# Designing a minibinder against a rhodanese-like protein

The target is a rhodanese-like domain-containing protein from Phaeodactylibacter.

Target sequence: MLPYRALSADLFLVELALTQDAVLLDVRTAKELSDAPPLEGAEHLDYLDDDFDVALDSMDVMRPYFIYDDGGRRALLAVQKMARAGFLQLAYLVGGQAALKREGLMD

Starting binder sequence: SELAKLLEEALENPEEIFNDDELLLKLLEIYEKLAEKYGEDKAIEYMEKLAKKYVERKNKGDEGLRAKMRVGQRGLRHWIKRVIEKGKEVAAQ

The two are predicted to dock like this:
């Protein structure tokens, strides 16, 4: 079993706020970023980029990562890859930014 | 205060509170007293302010805290409302 957490929209935001040294990671494409801005403070790593796996090698596996995309699918796939790569504290946003919008949790 | 202590206990494990009937009922009791005296919106607002203070204290020195608080602010209010609603369900058993 890969060690990651699937968080509902409010818990994702609450746990992000409570987690020291957390990284908020937007795995959407550049096109999606131009159409809808990332969550404040998010770092960007396009899951569909050919270099996604290589970029993981330079990242600190000891830091907590909170991963999101627009709908949750790529975030789930990204977190699974990160877990296989040795990342220790992982969560993804179930339903993506779309869930945040539907629940009134983002502008 | 007693409310602040109970909220801090809940925020130590924000997902697990929904399985802690005793803590849910204690939080509900205080919420209902505040809501009776000041109204539901003010009771929620006060609980949100206390939760926000705890988050700020726990993460003092975190470089990204300001951004995380802006992103997380609506999440805290939503979570508090869910905690209260769950407490009401437990009380009705």
């Amino acid at each position: 079993m890969l060690p990651y957490r699937a968080l509902s929209a409010d818990l994702f935001l609450v746990e992000l706020a409570l987690t020291q040294d957390a990284v908020l990671l937007d795995v959407r494409t550049a096109k999606e970023l131009s159409d809808a801005p990332p969550l404040e403070g998010a770092e960007h790593l396009d899951y569909l980029d050919d270099d996604f796996d290589v970029a993981l090698d330079s990242m600190d596996v000891m830091r907590p990562y909170f991963i999101y995309d627009d709908g949750g699918r790529r975030a789930l796939l990204a977190v699974q890859k990160m877990a296989r790569a040795g990342f220790l504290q992982l969560a993804y946003l179930v339903g993506g930014q779309a869930a945040l919008k539907r629940e009134g949790l983002m502008d | 205060s007693e409310l602040a202590k109970l909220l801090e206990e809940a925020l130590e494990n924000p997902e697990e509170i929904f399985n802690d009937d005793e803590l849910l009922l204690k939080l509900l009791e205080i919420y209902e007293k505040l809501a009776e005296k000041y109204g539901e919106d003010k009771a929620i607002e006060y609980m949100e302010k206390l939760a926000k203070k705890y988050v700020e204290r726990k993460n003092k020195g975190d470089e990204g805290l300001r951004a995380k608080m802006r992103v997380g602010q609506r999440g805290l209010r939503h979570w508090i409302k869910r905690v209260i609603e769950k407490g009401k369900e437990v009380a009705a058993q």

Nothing here is measured in a laboratory: all structures and effects on binding are a model's predictions.

## H to Y at position 78

Q: In the binder's fifth helix, H78 hydrogen-bonds to target D10 and rests against both D10 and L105. What does a larger ring with a hydroxyl do here?

A: The candidate scores below the starting design, which remains the incumbent. It cannot be placed reliably on the target. Tyrosine can also donate a hydrogen bond, but its longer reach may not suit the distance to target D10.

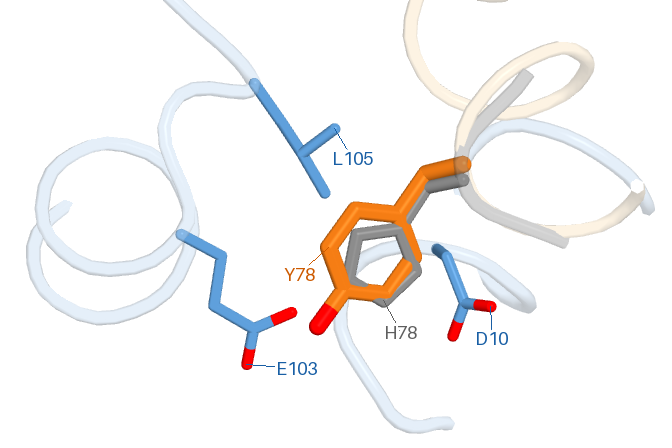
H to Y at position 78, with the old side chain gray, the new one orange, and target D10, E103 and L105 blue. These views use one predicted model apiece and draw its polar contacts as dashes; the text counts only contacts that most of the models share.

## K to E at position 58

Q: Binder K58, in the fourth helix, only grazes target L18 and Q20. How does reversing its charge play out?

A: The predicted effect is strongly negative, and no dependable bound arrangement emerges. Such faint contacts do not explain the result, though added negative charge may be unwelcome near an acidic surface that includes target D21.

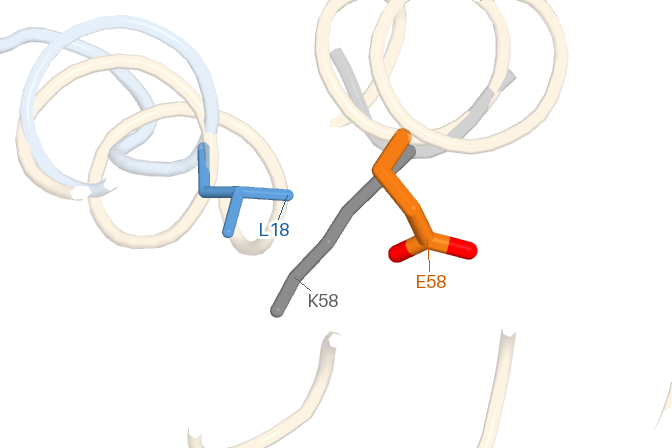
K to E at position 58, overlaid on the incumbent's pose beside target L18.

## V to K at position 71

Q: Binder V71, in the fifth helix, lies against target E40. What follows from putting a positive charge next to that acid?

A: This candidate underperforms in silico by a wide margin, and its placement is uncertain. A salt bridge is conceivable, but the site may depend more on the compact shape of valine than on pairing charges.

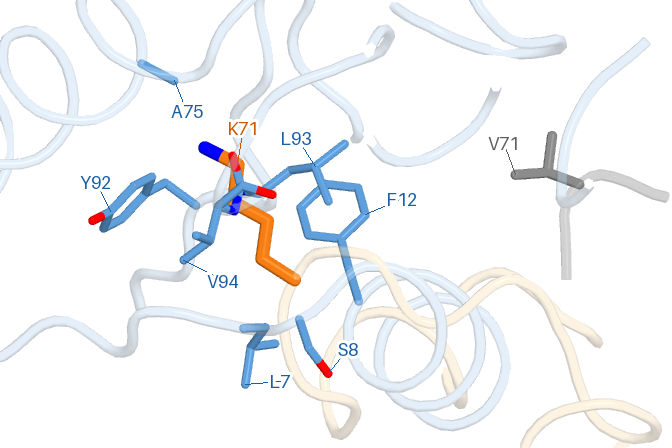
V to K at position 71, overlaid on the incumbent's pose, with target residues including L7, S8 and F12.

## R to Y at position 82

Q: Farther along the fifth helix, binder R82 leans on target D10 and forms a salt bridge with it. How does an aromatic side chain compare?

A: The change is expected to reduce affinity greatly. There is no trustworthy complex to inspect, but tyrosine is neutral, so loss of the charge pair is a likely cause.

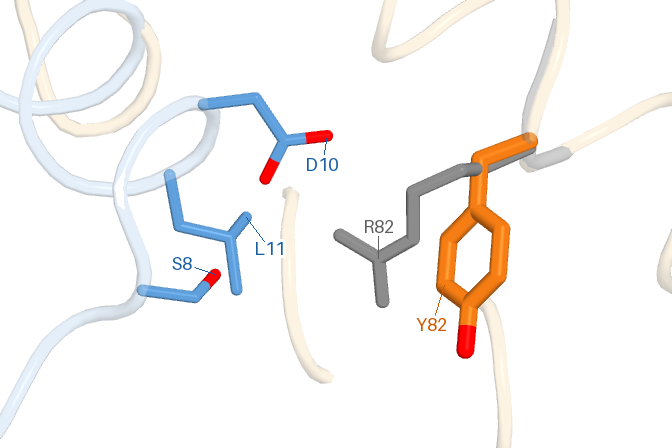
R to Y at position 82, superimposed on the incumbent near target S8, D10 and L11.

## R to H at position 82

Q: What if histidine, a smaller polar ring, replaces binder R82 where it pairs with target D10?

A: It too scores far below the incumbent, without a clear binding mode. Histidine is shorter than arginine and mostly uncharged at neutral pH. Together, the two replacements suggest that target D10 favors a long, positive partner here.

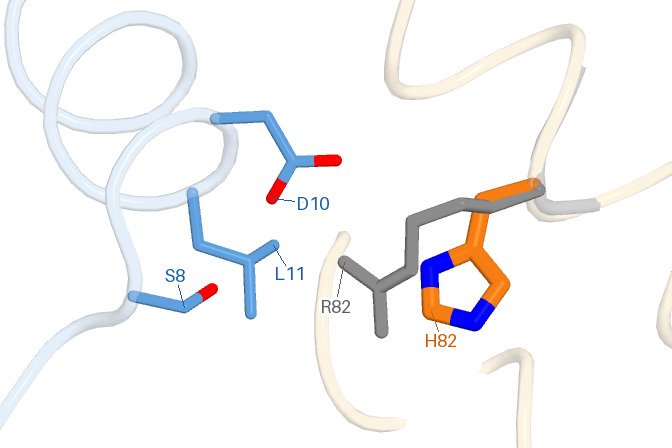
R to H at position 82, superimposed on the incumbent near target S8, D10 and L11.

## W to R at position 79

Q: Binder W79, in the fifth helix, covers target V14. What happens with arginine, another large side chain, in its place?

A: The candidate heavily underperforms in silico, and the model cannot settle on a complex. Exchanging a broad ring for a flexible, charged chain probably deprives target V14 of a suitable nonpolar partner.

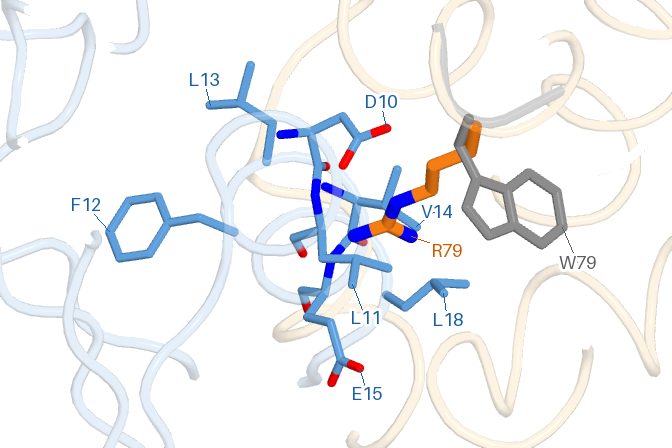
W to R at position 79, overlaid on the incumbent's pose, with target residues including L11, V14 and L18.

## K to M at position 49 and A to W at position 67

Q: Binder K49, in the fourth helix, has no lasting target contact, while A67, in the fifth, touches target E40. What comes of removing the first one's charge and enlarging the second?

A: The pair outperforms the starting design in silico, and both changes enter the new incumbent. Binder W67 keeps the contact with target E40 and also reaches L16, L24 and G41. Binder M49 still has no steady partner, and binder L11 loses its contact with target L18. The tryptophan plausibly covers nonpolar surface beyond alanine's reach, but this candidate alone cannot divide the credit.

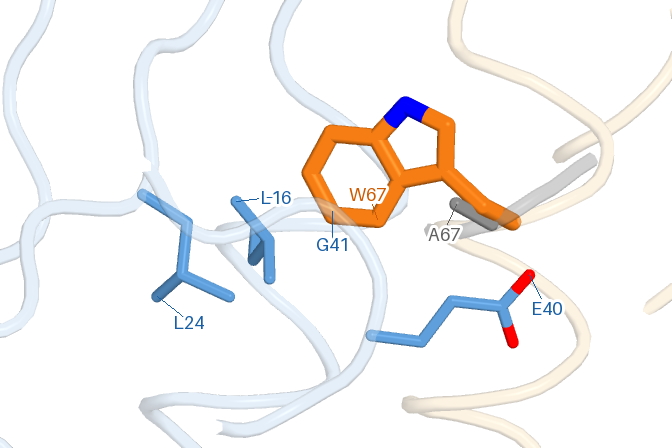
A to W at position 67, with target L16, L24, E40 and G41.

## E to D at position 15 and G to N at position 72

Q: Binder E15, in the second helix, forms a salt bridge with target R5 and touches target L11. Binder G72, in the fifth, just brushes target L13. What if the acid is shortened and the glycine gains a side chain?

A: The predicted effect is sharply negative, leaving the bound geometry unresolved. Aspartate may fall short of target R5, or asparagine may crowd target L13. Either or both could be responsible.

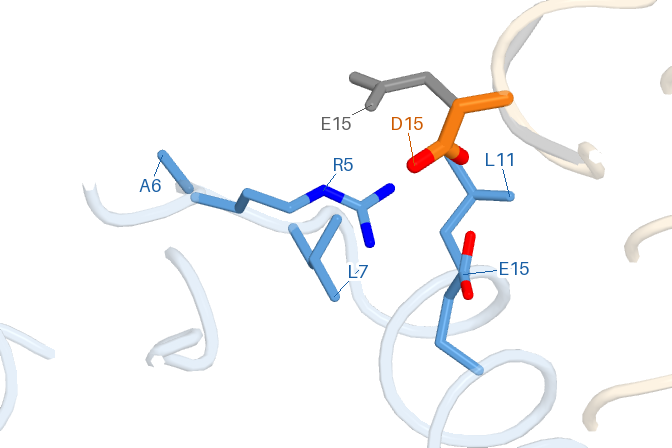
E to D at position 15, overlaid on the incumbent's pose, with target residues including R5, L11 and E15.

## P to M at position 14 and K to M at position 68

Q: Binder P14, in a loop, nestles against target V14, E15 and L18. Binder K68, in the fifth helix, lies along target L16 and A17 and hydrogen-bonds to the backbone of T19. How does methionine fare at both sites?

A: The candidate scores far below the incumbent and has no reliable docked position. Methionine offers neither proline's backbone restraint nor lysine's hydrogen-bonding tip. Either loss might matter, and the pair does not separate them.

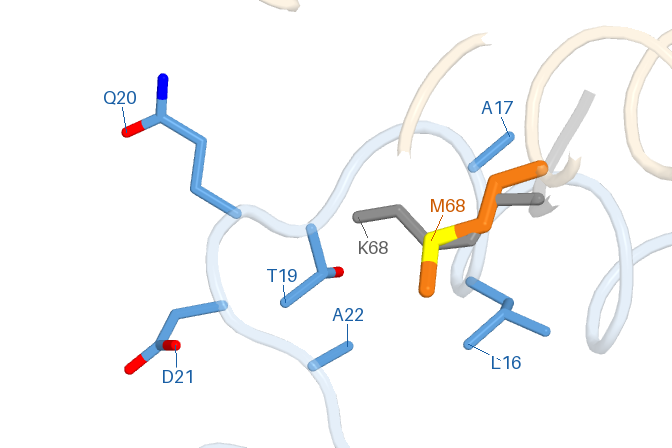
K to M at position 68, with target residues including L16, A17 and T19.

## V to I at position 71

Q: Binder V71 sits against target E40. Isoleucine keeps its branched, nonpolar character and adds a carbon, so what does that do?

A: It is expected to reduce affinity substantially, and the new contacts cannot be assigned with confidence. Lysine and isoleucine differ in chemistry but are both larger than valine, which suggests that space is limited here.

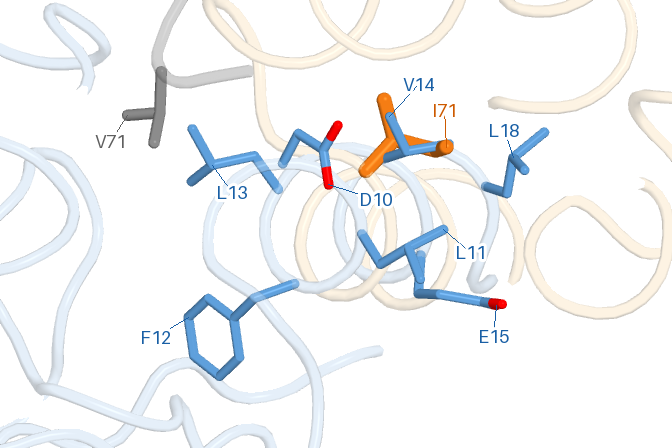
V to I at position 71, superimposed on the incumbent, with target residues including L13, V14 and L18.

## R to L at position 57

Q: Binder R57, in the fourth helix, makes no persistent contact with the target. What is the effect of a leucine there?

A: The predicted effect is strongly positive, and this candidate becomes the incumbent. L57 has no steady target contact either. Elsewhere, binder L11 regains its contact with target L18, while binder N59 loses its hydrogen bond to the backbone of target Q20. These shifts do not readily explain so large a gain. Leucine may help steady the helix that presents binder Y54 and V55.

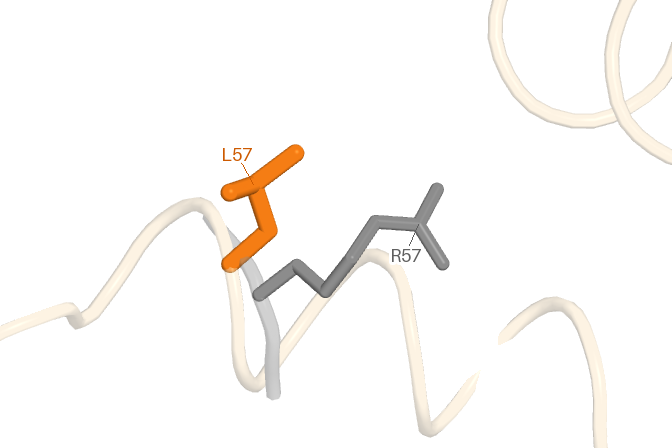
R to L at position 57, with no target residue near enough to draw.

## G to V at position 75

Q: Binder G75, in the fifth helix, lightly skims target D10, L13, V14 and L105. What happens when a branched side chain occupies that space?

A: The candidate falls far below the incumbent in silico. V75 does press against target D10, L13 and V14, and binder R82 gains packing with target D10. However, binder V71 loses target E40, and binder L76 loses target V14. The added bulk probably shifts the helix, so new contacts at one position come at the expense of its neighbors.

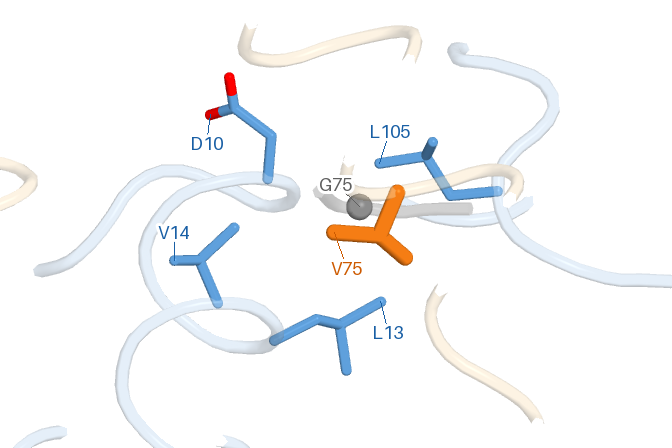
G to V at position 75, with target D10, L13, V14 and L105.

## W to A at position 67

Q: Binder W67 spans target L16, L24, E40 and G41. What does restoring alanine do while M49 and L57 stay in place?

A: The reversal is expected to reduce affinity markedly. A67 retains only the contact with target E40. Because this candidate isolates position 67, it supports the idea that tryptophan contributes by reaching the target's leucines. Whether binder M49 adds anything remains unknown.

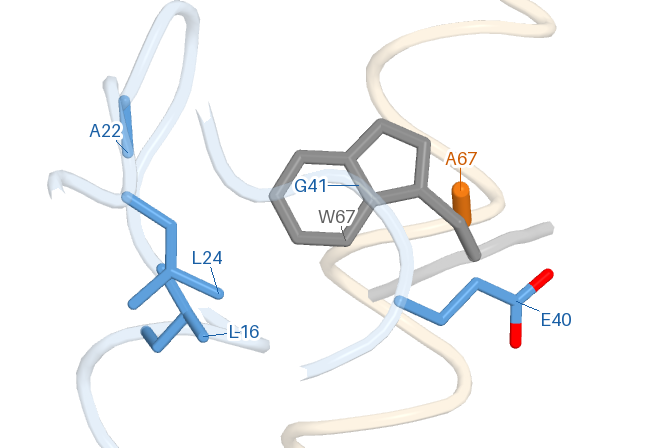
W to A at position 67, with target L16, A22, L24, E40 and G41.

## L to A at position 6

Q: Binder L6, in the first helix, has no stable partner on the target. How does trimming it to alanine turn out?

A: The candidate scores about level with the incumbent, and the change is not kept. A6 likewise makes no steady target contact. Binder R74 gains a hydrogen bond to the backbone of target M106, a reminder that an extra modelled bond need not bring an overall advantage.

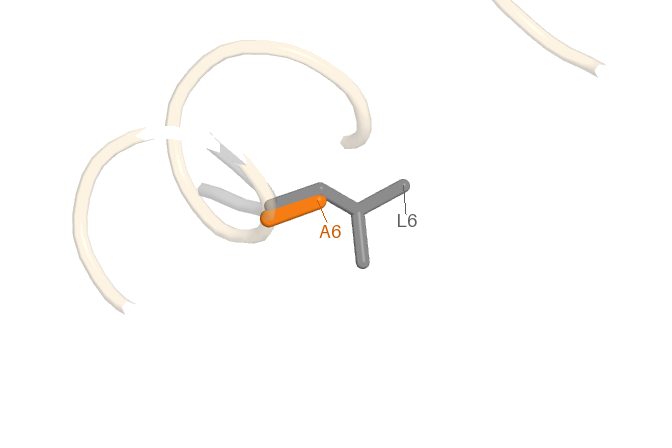
L to A at position 6, with no target residue close enough to show.

## V to I at position 71 and H to Y at position 78

Q: Binder V71 touches target E40, and binder H78 engages target D10 and L105. What happens when both are enlarged in the present incumbent?

A: The combination underperforms severely in silico and yields no convincing complex. Each change was unfavorable alone in an earlier design, and nothing suggests that they compensate for each other.

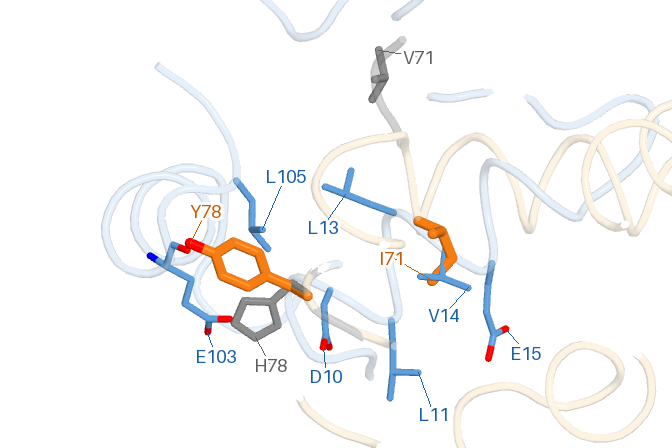
V to I at position 71 and H to Y at position 78, overlaid on the incumbent's pose, with target residues including D10, V14 and L105.

## H to Y at position 78 and G to A at position 87

Q: Binder H78 hydrogen-bonds to target D10, whereas G87, later in the same helix, has no regular target contact. How does tyrosine at 78 fare alongside alanine at 87?

A: The predicted effect is large and negative, with the binder's placement left in doubt. Alanine generally suits helices better than glycine, but its own effect is not isolated here. Tyrosine is the likelier cause, given its earlier result alone.

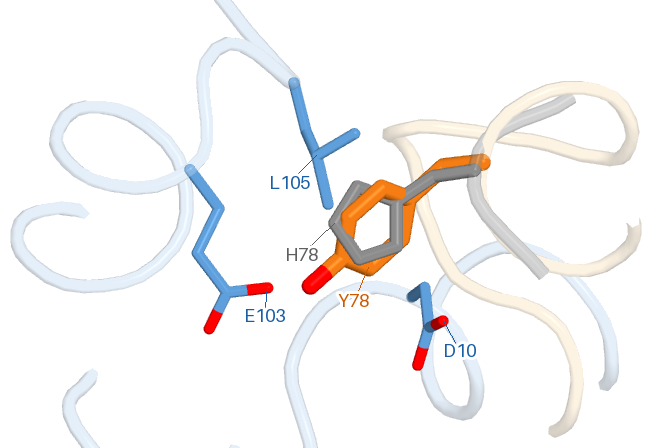
H to Y at position 78, superimposed on the incumbent near target D10, E103 and L105.

## Y to H at position 54

Q: Binder Y54, in the fourth helix, rests its ring on target L18. What does a smaller, more polar ring do?

A: This candidate scores far below the incumbent. H54 makes only glancing contact with target L18, which suggests that tyrosine's broader face is needed to cover that leucine.

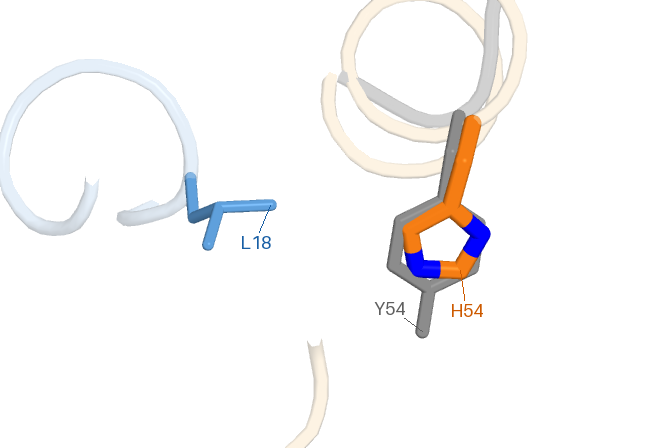
Y to H at position 54, with target L18.

## H to Y at position 78, with M49, L57 and W67 present

Q: Binder H78 still hydrogen-bonds to target D10 and lies against D10 and L105. How does tyrosine behave as the only change to this incumbent?

A: It is expected to reduce affinity steeply, and again no reliable bound structure appears. Tyrosine is unfavorable in every setting tried, which points to histidine's size and bonding geometry as the better match.

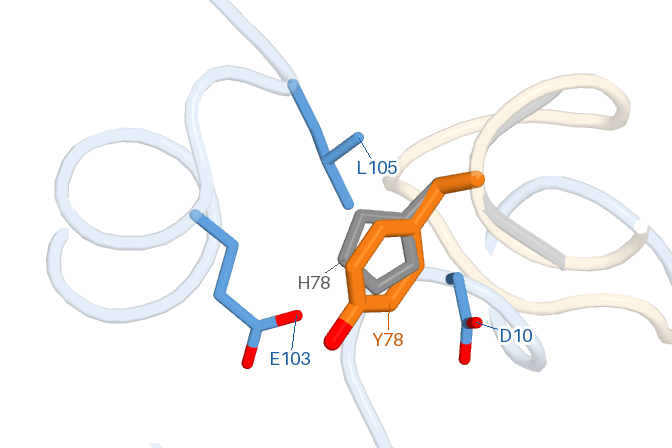
H to Y at position 78, overlaid on the incumbent's pose, with target D10, E103 and L105.

## The resulting design and the target's preferences

The best design carries K to M at position 49, R to L at position 57 and A to W at position 67. It far outperforms the starting binder in silico, and its interface is predicted with confidence.

Final binder sequence: SELAKLLEEALENPEEIFNDDELLLKLLEIYEKLAEKYGEDKAIEYMEMLAKKYVELKNKGDEGLRWKMRVGQRGLRHWIKRVIEKGKEVAAQ

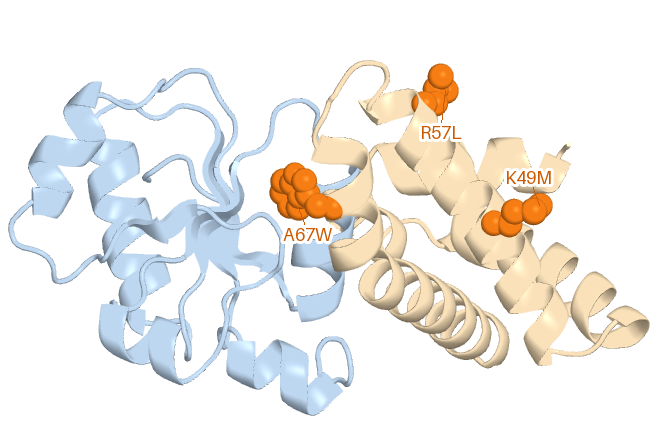
The whole final complex, with the target pale blue, the binder pale orange and side chains that differ from the start as orange spheres.

The predictions favor a binder that covers the target's nonpolar patch with well-fitted side chains. Binder W67 reaches target L16 and L24, binder W79 covers target V14, and binder Y54 covers target L18. A large aromatic ring is preferred over the alternative tried at each. Binder L11, P14, V55 and L76 complete this surface, and leucine is favored over arginine at position 57 despite having no steady target contact.

Around that patch, the predictions favor polar partners for the target's acids, especially binder H78 and R82 at target D10. Binder R70 and R74 pair with target E40 and D107, binder E15 pairs with target R5, and binder N59, D62 and K68 hydrogen-bond to the target's backbone, although none of these is varied alone.

The predictions also favor keeping the binder compact at V71 and G75, where added bulk seems to disturb the fit. They argue against an acid at position 58, tyrosine at 78, arginine at 79, and a neutral ring in place of the long, positive side chain at 82.